A minibinder for a Bacteroidota adhesin head GIN domain protein

Target, an auto-transporter adhesin head GIN domain-containing protein from Bacteroidota, possibly one domain of it: MKKIILFLLITLNIGFIYGQTDGVSIIINNNKDIIETELNKTITFYIKGLSVSEIDRFKSGLKQIQGIKLHFLTLTNQQLNVANGKIEMTKTYDKKQLITFLGKYNIKEIVINGKPKTVKDFFYKKENGQLITK

Starting binder, 75 residues: MSLPEQIKQKATRMAKNGSDMEAIIKYVQQAFKDNKFSDEEIEEVIDNAAEIIMIEFGMNGEEVKKAFLDFAKSQ

A model of the two together, with the target as the first chain:
Amino acid sequence: MKKIILFLLITLNIGFIYGQTDGVSIIINNNKDIIETELNKTITFYIKGLSVSEIDRFKSGLKQIQGIKLHFLTLTNQQLNVANGKIEMTKTYDKKQLITFLGKYNIKEIVINGKPKTVKDFFYKKENGQLITK
Amino acid sequence: MSLPEQIKQKATRMAKNGSDMEAIIKYVQQAFKDNKFSDEEIEEVIDNAAEIIMIEFGMNGEEVKKAFLDFAKSQ
């Protein structure tokens, strides 16, 4: 029994204990899915917890945010309420509008590389214990 | 329905019905043992399984893909 369990752990390279979430979450597989240049930032992500009708509204809402271009948002697993998407953000995108929009959908965390961050911690850097809004 | 899609659907049902991560991983590993997949089919099975595991259990998707790929190559 221990040999089988150890073998599975070795083959999976498991780093995290699964946590429960009761809301909508954004998942970014790894840092390579965030591409930042002098002109823009693009993020490839998954979103879990939106129904089919909510996906359409989420799509429409993203398109209304200043400086955001939605490349796609496609349901990849309807039974688990999972969609895959990609957005592009100009350097002057309306960050506050985006954060407010995510809050409308009760999105409390963004999981990157299997590690959760709050929405604010993801979008704002800290310096000397304070968030940098720029 | 393709065999990779059938595996995706069963792994999805297992996750929806509350199966733990180990059970889903064992099912996918058994599918690699029982079948000869093309390189394209291997990638599809792994991508689908890693997505389910990343989303439902909070695992790192690239690490899960690598682990499945290493297993599939050993078959």
């Amino acid at each position: 029994m221990k040999k089988i369990i150890l073998f599975l752990l070795i083959t999976l390279n498991i780093g995290f204990i699964y946590g429960q979430t009761d809301g909508v979450s954004i998942i970014i597989n790894n840092n390579k899915d965030i591409i930042e240049t002098e002109l823009n930032k693009t993020i490839t992500f998954y979103i879990k917890g939106l129904s089919v009708s909510e996906i359409d509204r989420f799509k429409s809402g993203l398109k209304q945010i200043q400086g955001i271009k939605l490349h796609f948002l496609t349901l990849t697993n309807q039974q688990l309420n999972v969609a895959n998407g990609k957005i592009e953000m100009t350097k002057t995108y309306d960050k506050k509008q985006l954060i407010t929009f995510l809050g409308k959908y009760n999105i409390k965390e963004i999981v990157i590389n299997g590690k959760p961050k709050t929405v604010k911690d993801f979008f704002y850097k800290k310096e000397n214990g304070q968030l940098i809004t720029k | 329905m393709s065999l990779p899609e059938q595996i995706k659907q069963k792994a999805t049902r297992m996750a929806k019905n509350g199966s733990d991560m180990e059970a889903i991983i064992k099912y996918v590993q058994q599918a690699f043992k029982d079948n000869k997949f093309s390189d394209e089919e291997i990638e599809e099975v792994i991508d689908n399984a890693a997505e389910i595991i990343m989303i439902e259990f909070g695992m790192n998707g690239e690490e899960v893909k690598k682990a499945f790929l290493d297993f599939a190559k050993s078959q």

The site combines strand residues of the target, including Ile27, Tyr46, Lys48, Thr76, Asn77 and Val82, with helical Gln79 and Leu80 and loop residues Asn29, Asn30 and Asn113. The binder meets it with its first and third helices, the following loop and the start of its fourth helix. All structures and binding outcomes here come from computer prediction, not measurement. Each step is made on, and compared with, the baseline, the best design so far.

The first step is E51M, in the third helix, where binder Glu51 lies against target Tyr46 and hydrogen bonds to Thr76. For this variant, the predicted affinity declines, and no reliable complex emerges. Methionine could still cover an aromatic ring, but it cannot stand in for a carboxylate as a hydrogen bond acceptor, which probably accounts for the loss.

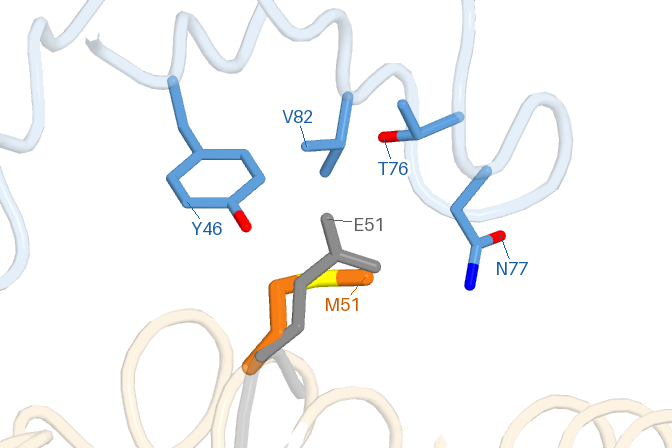
E51M beside target Tyr46 and Thr76, with the old side chain gray, the new one orange and target residues blue. The close-ups each come from a single predicted structure, whose polar contacts are dashed; the description keeps to bonds found in a majority of the models.

In the same helix, E56L replaces a glutamate that forms a salt bridge with target Lys48 and rests on Leu80. Under this change, predicted binding is worse, and the binder has no well-defined placement. Leucine might suit target Leu80, but it presumably leaves Lys48 without a countercharge.

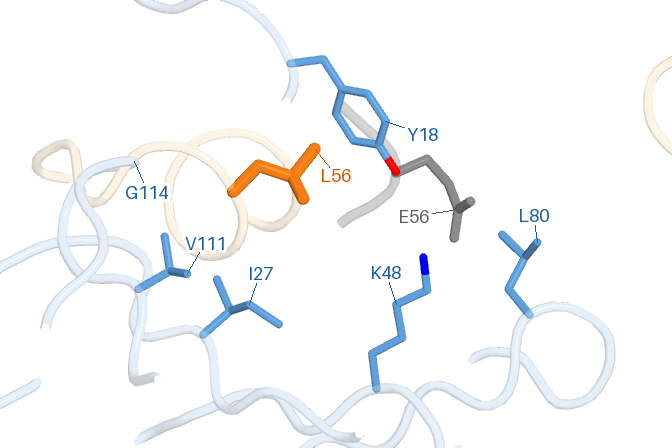
E56L with target Lys48 and Leu80.

G58N adds a side chain in the loop after that helix, where binder Gly58 only grazes target Tyr18 and Gly114. In silico, it should leave affinity about the same. The new amide hydrogen bonds to the backbone of target Gly19, while binder Asn60 loses its bond to target Asn113. One polar contact seems to be traded for another, and the baseline stands.

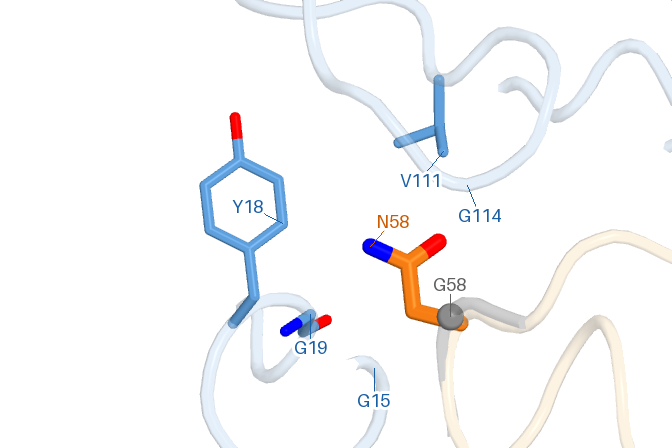
G58N with target Tyr18, Gly19 and Gly114.

I55E alters a third-helix isoleucine that sits against target Ile27, Tyr46, Lys48 and Val82. The predicted result is a loss relative to the baseline, with no dependable binding geometry. Despite the nearby lysine, this patch is largely nonpolar, and stripping water from a carboxylate to bury it there is likely to be costly.

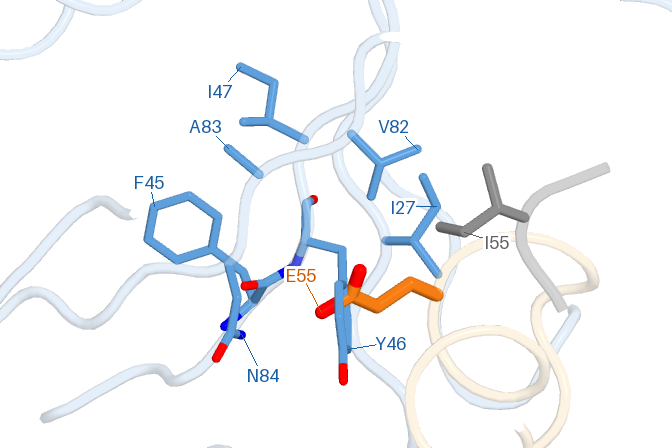
I55E with target Ile27, Tyr46 and Val82.

I25W enlarges a second-helix residue that has no lasting contact with the target. Its computed effect on binding is neutral. The binder shifts, but the tryptophan finds no steady partner on the target either, so its extra surface apparently goes unused. The change is not kept.

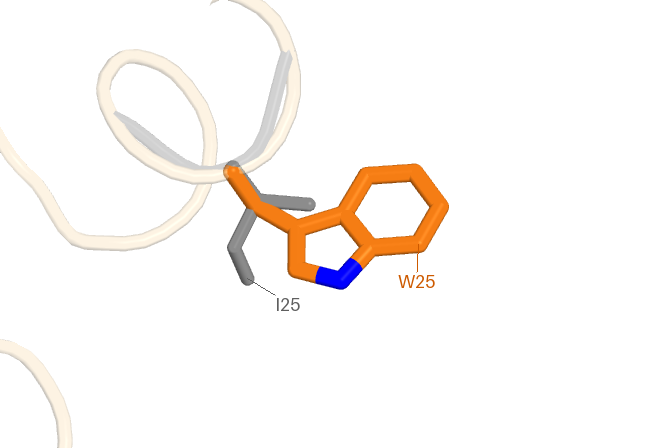
I25W, with no target residue close enough to be drawn.

The next step combines I55V, G58N and N60P. Binder Ile55 covers the nonpolar patch, Gly58 skims target Tyr18 and Gly114, and Asn60 hydrogen bonds to target Asn113. For this variant, the predicted affinity improves greatly, and it becomes the baseline. The binder settles in a new position, with Val55 on target Ile27 and Val82, Asn58 on target Tyr18 and Val111, and Pro60 on target Asn113. Binder Ala15 also reaches target Leu80. A smaller branched residue and a stiffer loop may allow a closer fit. G58N alone was neutral, however, and no single change can be given the credit.

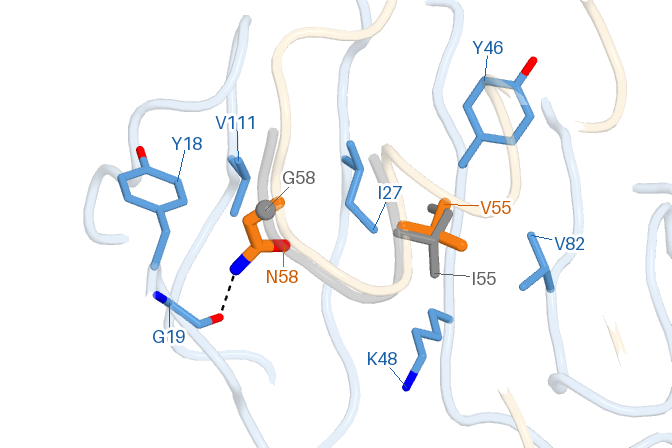
I55V and G58N with target Tyr18, Ile27, Val82 and Val111.

M54Y replaces a third-helix methionine lying across target Ile27, Asn29 and Tyr46. Under this change, predicted binding is much worse. The tyrosine keeps only Asn29 of those partners, and the binder moves. Its Val55 picks up target Tyr46, but its Asn58 leaves target Tyr18, its Pro60 leaves target Asn113, and its Gly61 loses a backbone hydrogen bond to target Asn29. A rigid ring probably cannot follow the surface as the flexible methionine does.

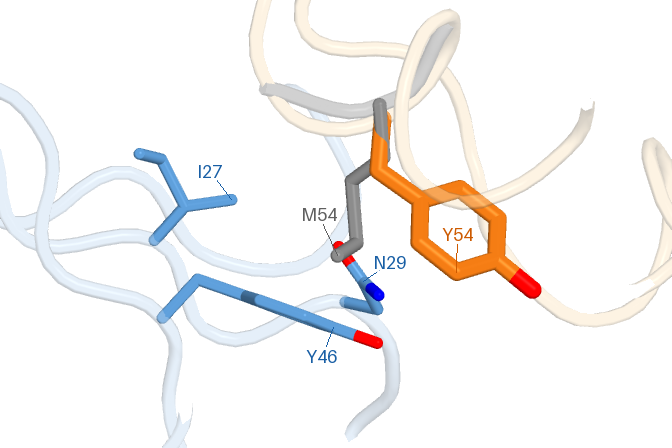
M54Y with target Ile27, Asn29 and Tyr46.

M54F puts a ring without the hydroxyl in place of the same methionine. In silico, it should lower affinity. Phenylalanine retains the methionine's partners, yet the binder again shifts, breaking the hydrogen bond from its Gln9 to target Gln79 and that from its Glu62 backbone to target Asn29. Both rings thus seem to be accommodated at the expense of contacts elsewhere.

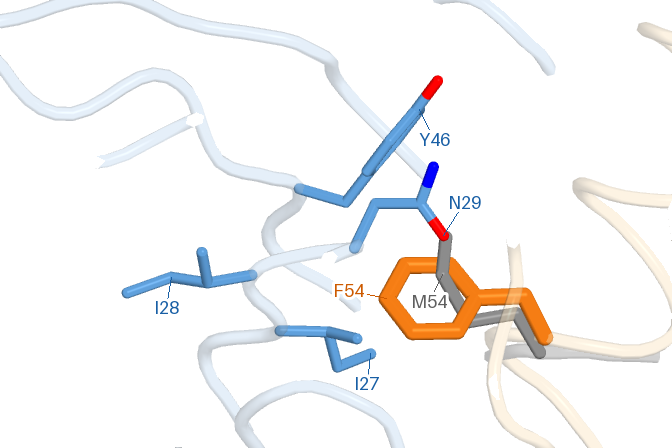
M54F with target Ile27, Asn29 and Tyr46.

E63A trims a fourth-helix glutamate that does not regularly touch the target. The predicted result is parity with the baseline, which is retained. The alanine is likewise unengaged. As the binder shifts, its Met59 and Phe71 meet target Leu8 and Met1, respectively, and its Asn58 leaves target Tyr18, evidently with little net consequence.

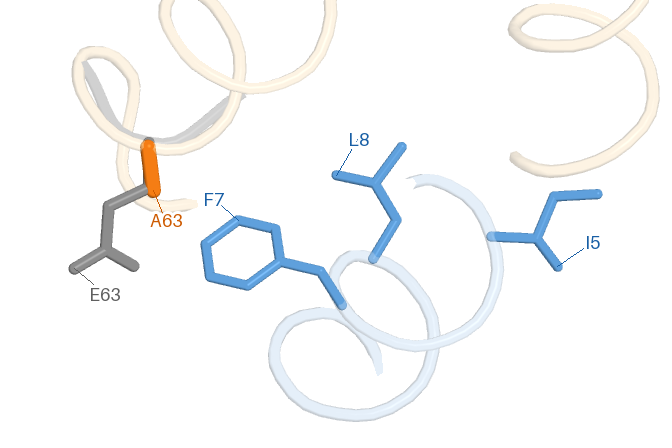
E63A with target Ile5, Phe7 and Leu8.

Q9T, M54Y and P60L are then made together. Binder Gln9, in the first helix, hydrogen bonds to target Gln79, Met54 spans target Ile27, Asn29 and Tyr46, and Pro60 rests on target Asn113. The computed effect is strongly unfavorable for binding, and no credible complex forms. M54Y was already damaging alone, so this step says little about the other two changes.

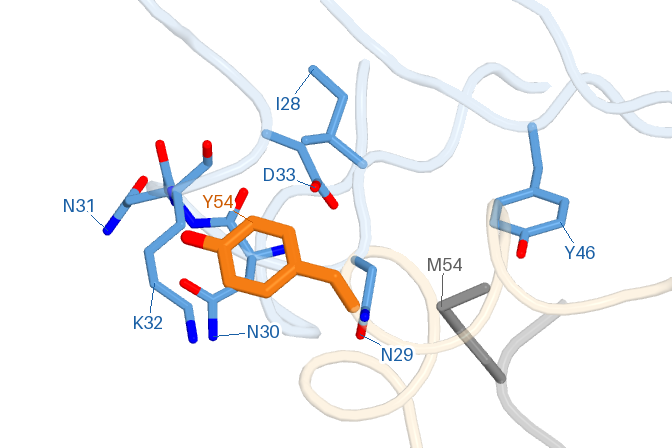
M54Y with target Asn29 and Tyr46.

T12S removes a methyl group in the first helix, where binder Thr12 hydrogen bonds to target Asn77 and touches Gln79 and Leu80. For this variant, the predicted affinity improves, and the change is carried forward. Serine preserves all these contacts. Binder Gln9 gains a hydrogen bond with target Gln79 through the backbone, although binder Asn58 parts from target Tyr18. The hydroxyl appears to be the useful feature, and shedding the methyl may let the helix sit closer.

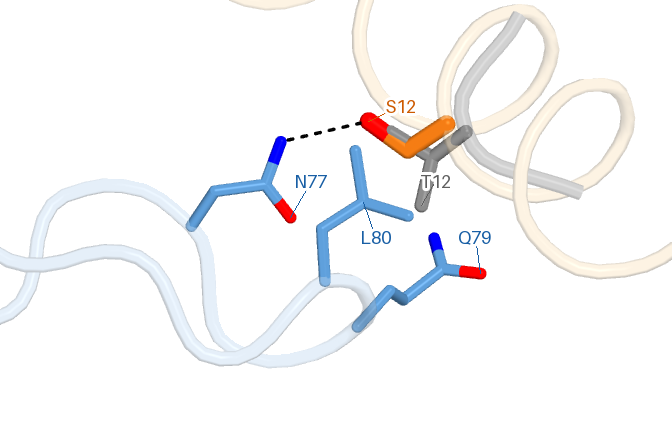
T12S with target Asn77, Gln79 and Leu80.

K26R exchanges one positive residue for another in the second helix, where binder Lys26 has no stable target partner. Under this change, predicted binding is essentially unaffected. The arginine reaches target Ile5, but this contact outside the main site seems to add little, and the lysine stays.

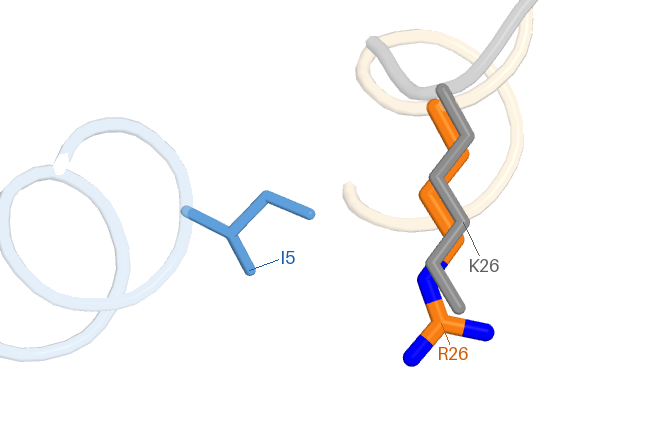
K26R with target Ile5.

M59V shortens a loop residue that merely brushes target Gly114. In silico, it should not appreciably alter affinity. Valine touches Gly114 just as lightly, and binder Pro60 now meets it too. So marginal a position probably has little to gain or lose from this swap, which is not adopted.

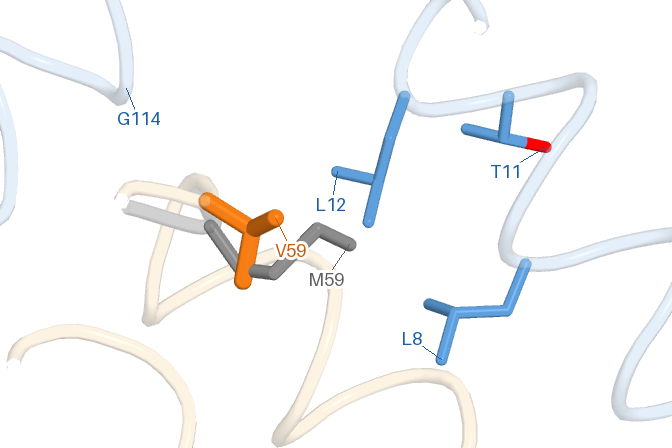
M59V with target Leu8, Leu12 and Gly114.

M21K introduces a charge in the second helix, where binder Met21 makes no consistent contact with the target. The predicted result is a gain over the baseline, and the variant replaces it. The lysine lies against target Ile14, and binder Val55 regains target Tyr46. Lysine can pack with its hydrocarbon stem while its charge stays in water, but these modest contacts do not clearly explain the gain.

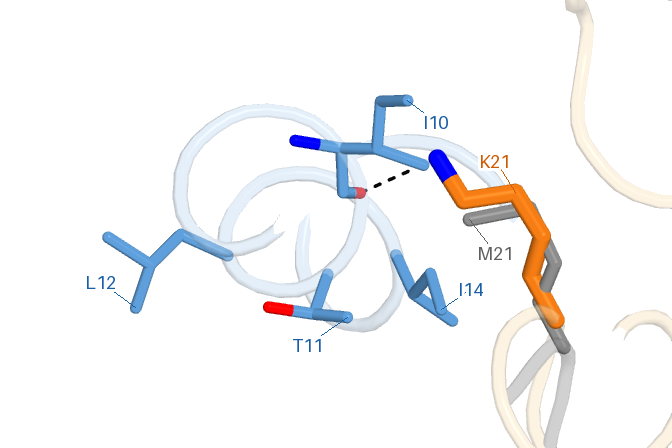
M21K with target Ile10, Thr11 and Ile14.

V55P changes the binder valine now resting on target Ile27, Tyr46 and Val82. Its computed effect on binding is strongly unfavorable, and the binder finds no settled position. Proline is nonpolar and similar in size, but it lacks the amide hydrogen that a helix needs. It probably distorts the segment that also presents binder Met54 and Glu56.

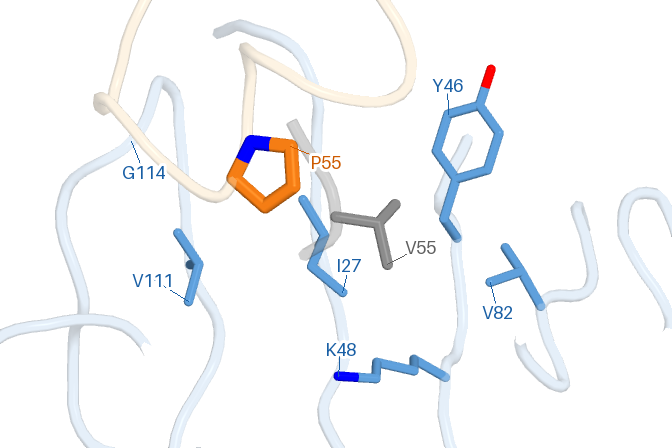
V55P with target Ile27, Tyr46 and Val82.

A15L enlarges the first-helix alanine that touches target Leu80. For this variant, the predicted affinity declines sharply, with no trustworthy arrangement of the two chains. A leucine pair is chemically reasonable, so the likely obstacle is space: a gap that fits a methyl group may be forced open by anything much larger.

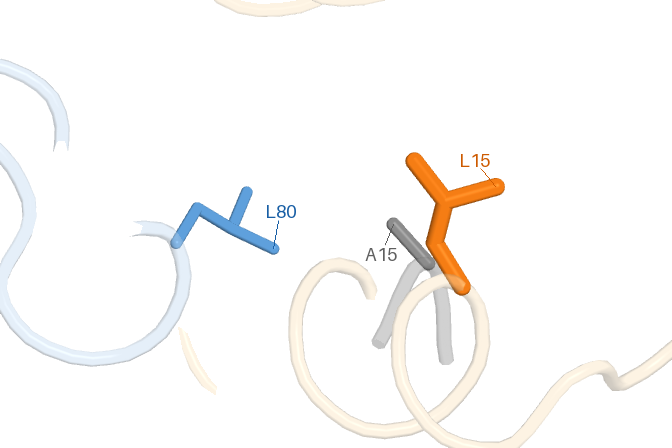
A15L with target Leu80.

P60L, now on its own, replaces the loop proline lying against target Asn113. Under this change, predicted binding is much worse, and no clear binding mode remains. Leucine frees the backbone and adds nonpolar bulk beside a polar residue, and either could unsettle the turn into the fourth helix. It may therefore also have contributed to the earlier loss with Q9T and M54Y.

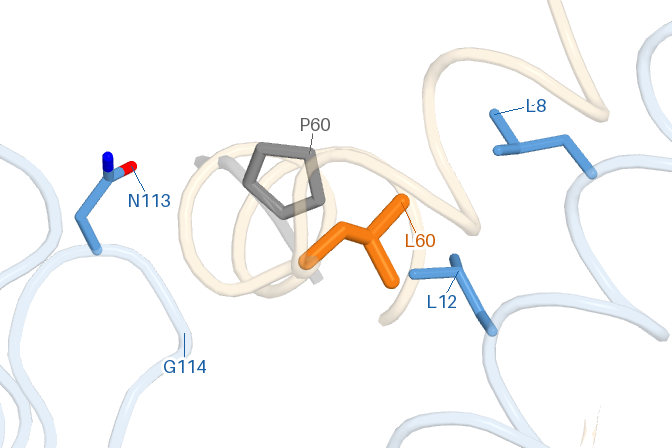
P60L with target Asn113 and Gly114.

E62D shortens an acidic residue near the start of the fourth helix, where binder Glu62 hydrogen bonds to target Asn29 through backbone and side chain. In silico, it should raise affinity, and it joins the baseline. Aspartate keeps both interactions and adds a hydrogen bond to target Asn30 and a salt bridge with Lys32. The shorter arm seems to hold the charge where these polar groups converge.

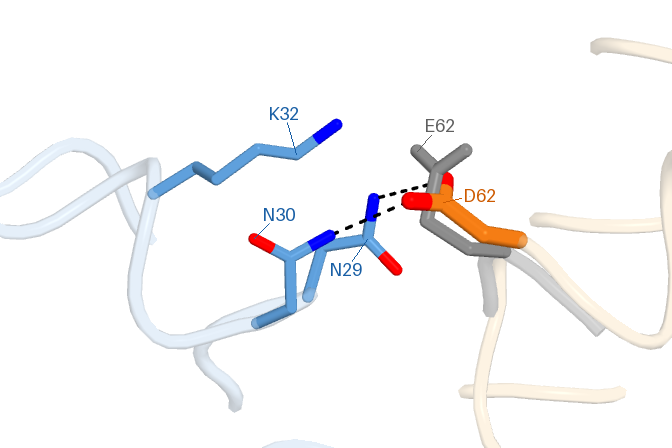
E62D with target Asn29, Asn30 and Lys32.

K8R, E51D and E56D together make three charge-preserving changes. Binder Lys8 hydrogen bonds to the backbone of target Thr76 and touches Asn77, Glu51 engages target Tyr46 and Thr76, and Glu56 meets target Lys48 and Leu80. The predicted result is a large loss relative to the baseline, without a convincing complex. The aspartates may fall short of their partners, or the arginine may fit poorly, but their effects cannot be separated.

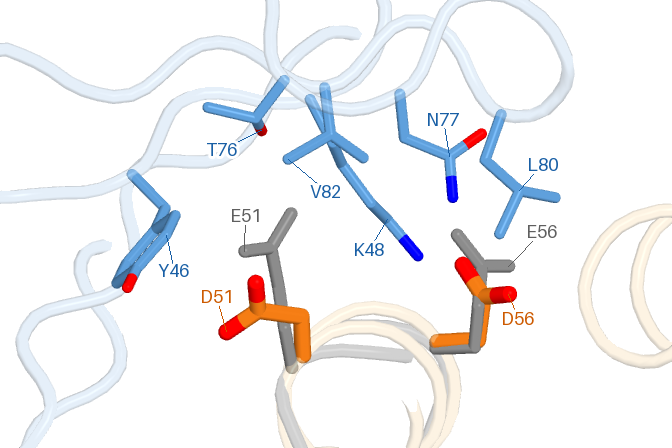
E51D and E56D with target Tyr46, Lys48, Thr76 and Leu80.

The best design carries T12S, M21K, I55V, G58N, N60P and E62D. It is predicted to bind far better than the starting binder, and its interface is modelled with confidence.

Final binder: MSLPEQIKQKASRMAKNGSDKEAIIKYVQQAFKDNKFSDEEIEEVIDNAAEIIMVEFNMPGDEVKKAFLDFAKSQ

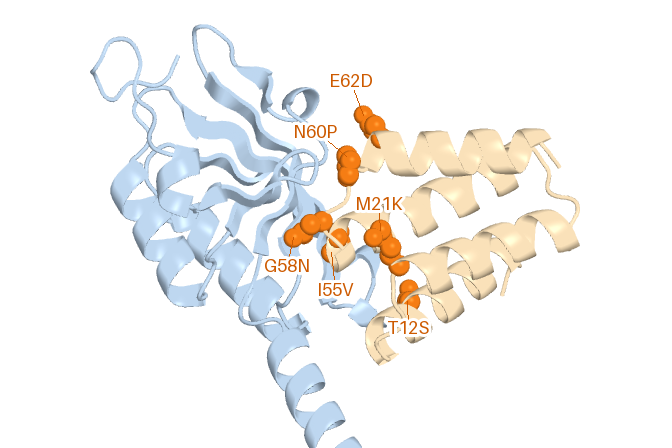
The final complex, with the target pale blue, the binder pale orange and side chains that differ from the start as orange spheres.

Against this target, the predictions favor a closely fitted nonpolar center surrounded by polar contacts. On the binder's third helix, a flexible methionine at 54 and a branched nonpolar residue at 55, valine in the best design, cover the patch around target Ile27, Tyr46 and Val82. Glutamates at 51 and 56 flank them, serving target Thr76 and Lys48. On the first helix, Lys8 and Gln9 supply hydrogen bonds, while a small hydroxyl residue at 12 and alanine at 15 suit the surface formed by target Asn77, Gln79 and Leu80. The binder's loop does best with Asn58 and Pro60, gained together with Val55, and aspartate at 62 suits target Asn29, Asn30 and Lys32. Lysine at 21 is also favored, for less certain reasons.

The predictions disfavor aromatic rings at binder position 54, a carboxylate or proline at 55, leucine at 15 or 60, and nonpolar replacements for the glutamates at 51 and 56. Even preserving charge is no safeguard when positions 8, 51 and 56 change together. The changes tried at 25, 26, 59 and 63, on or beyond the edge of the interface, make little predicted difference.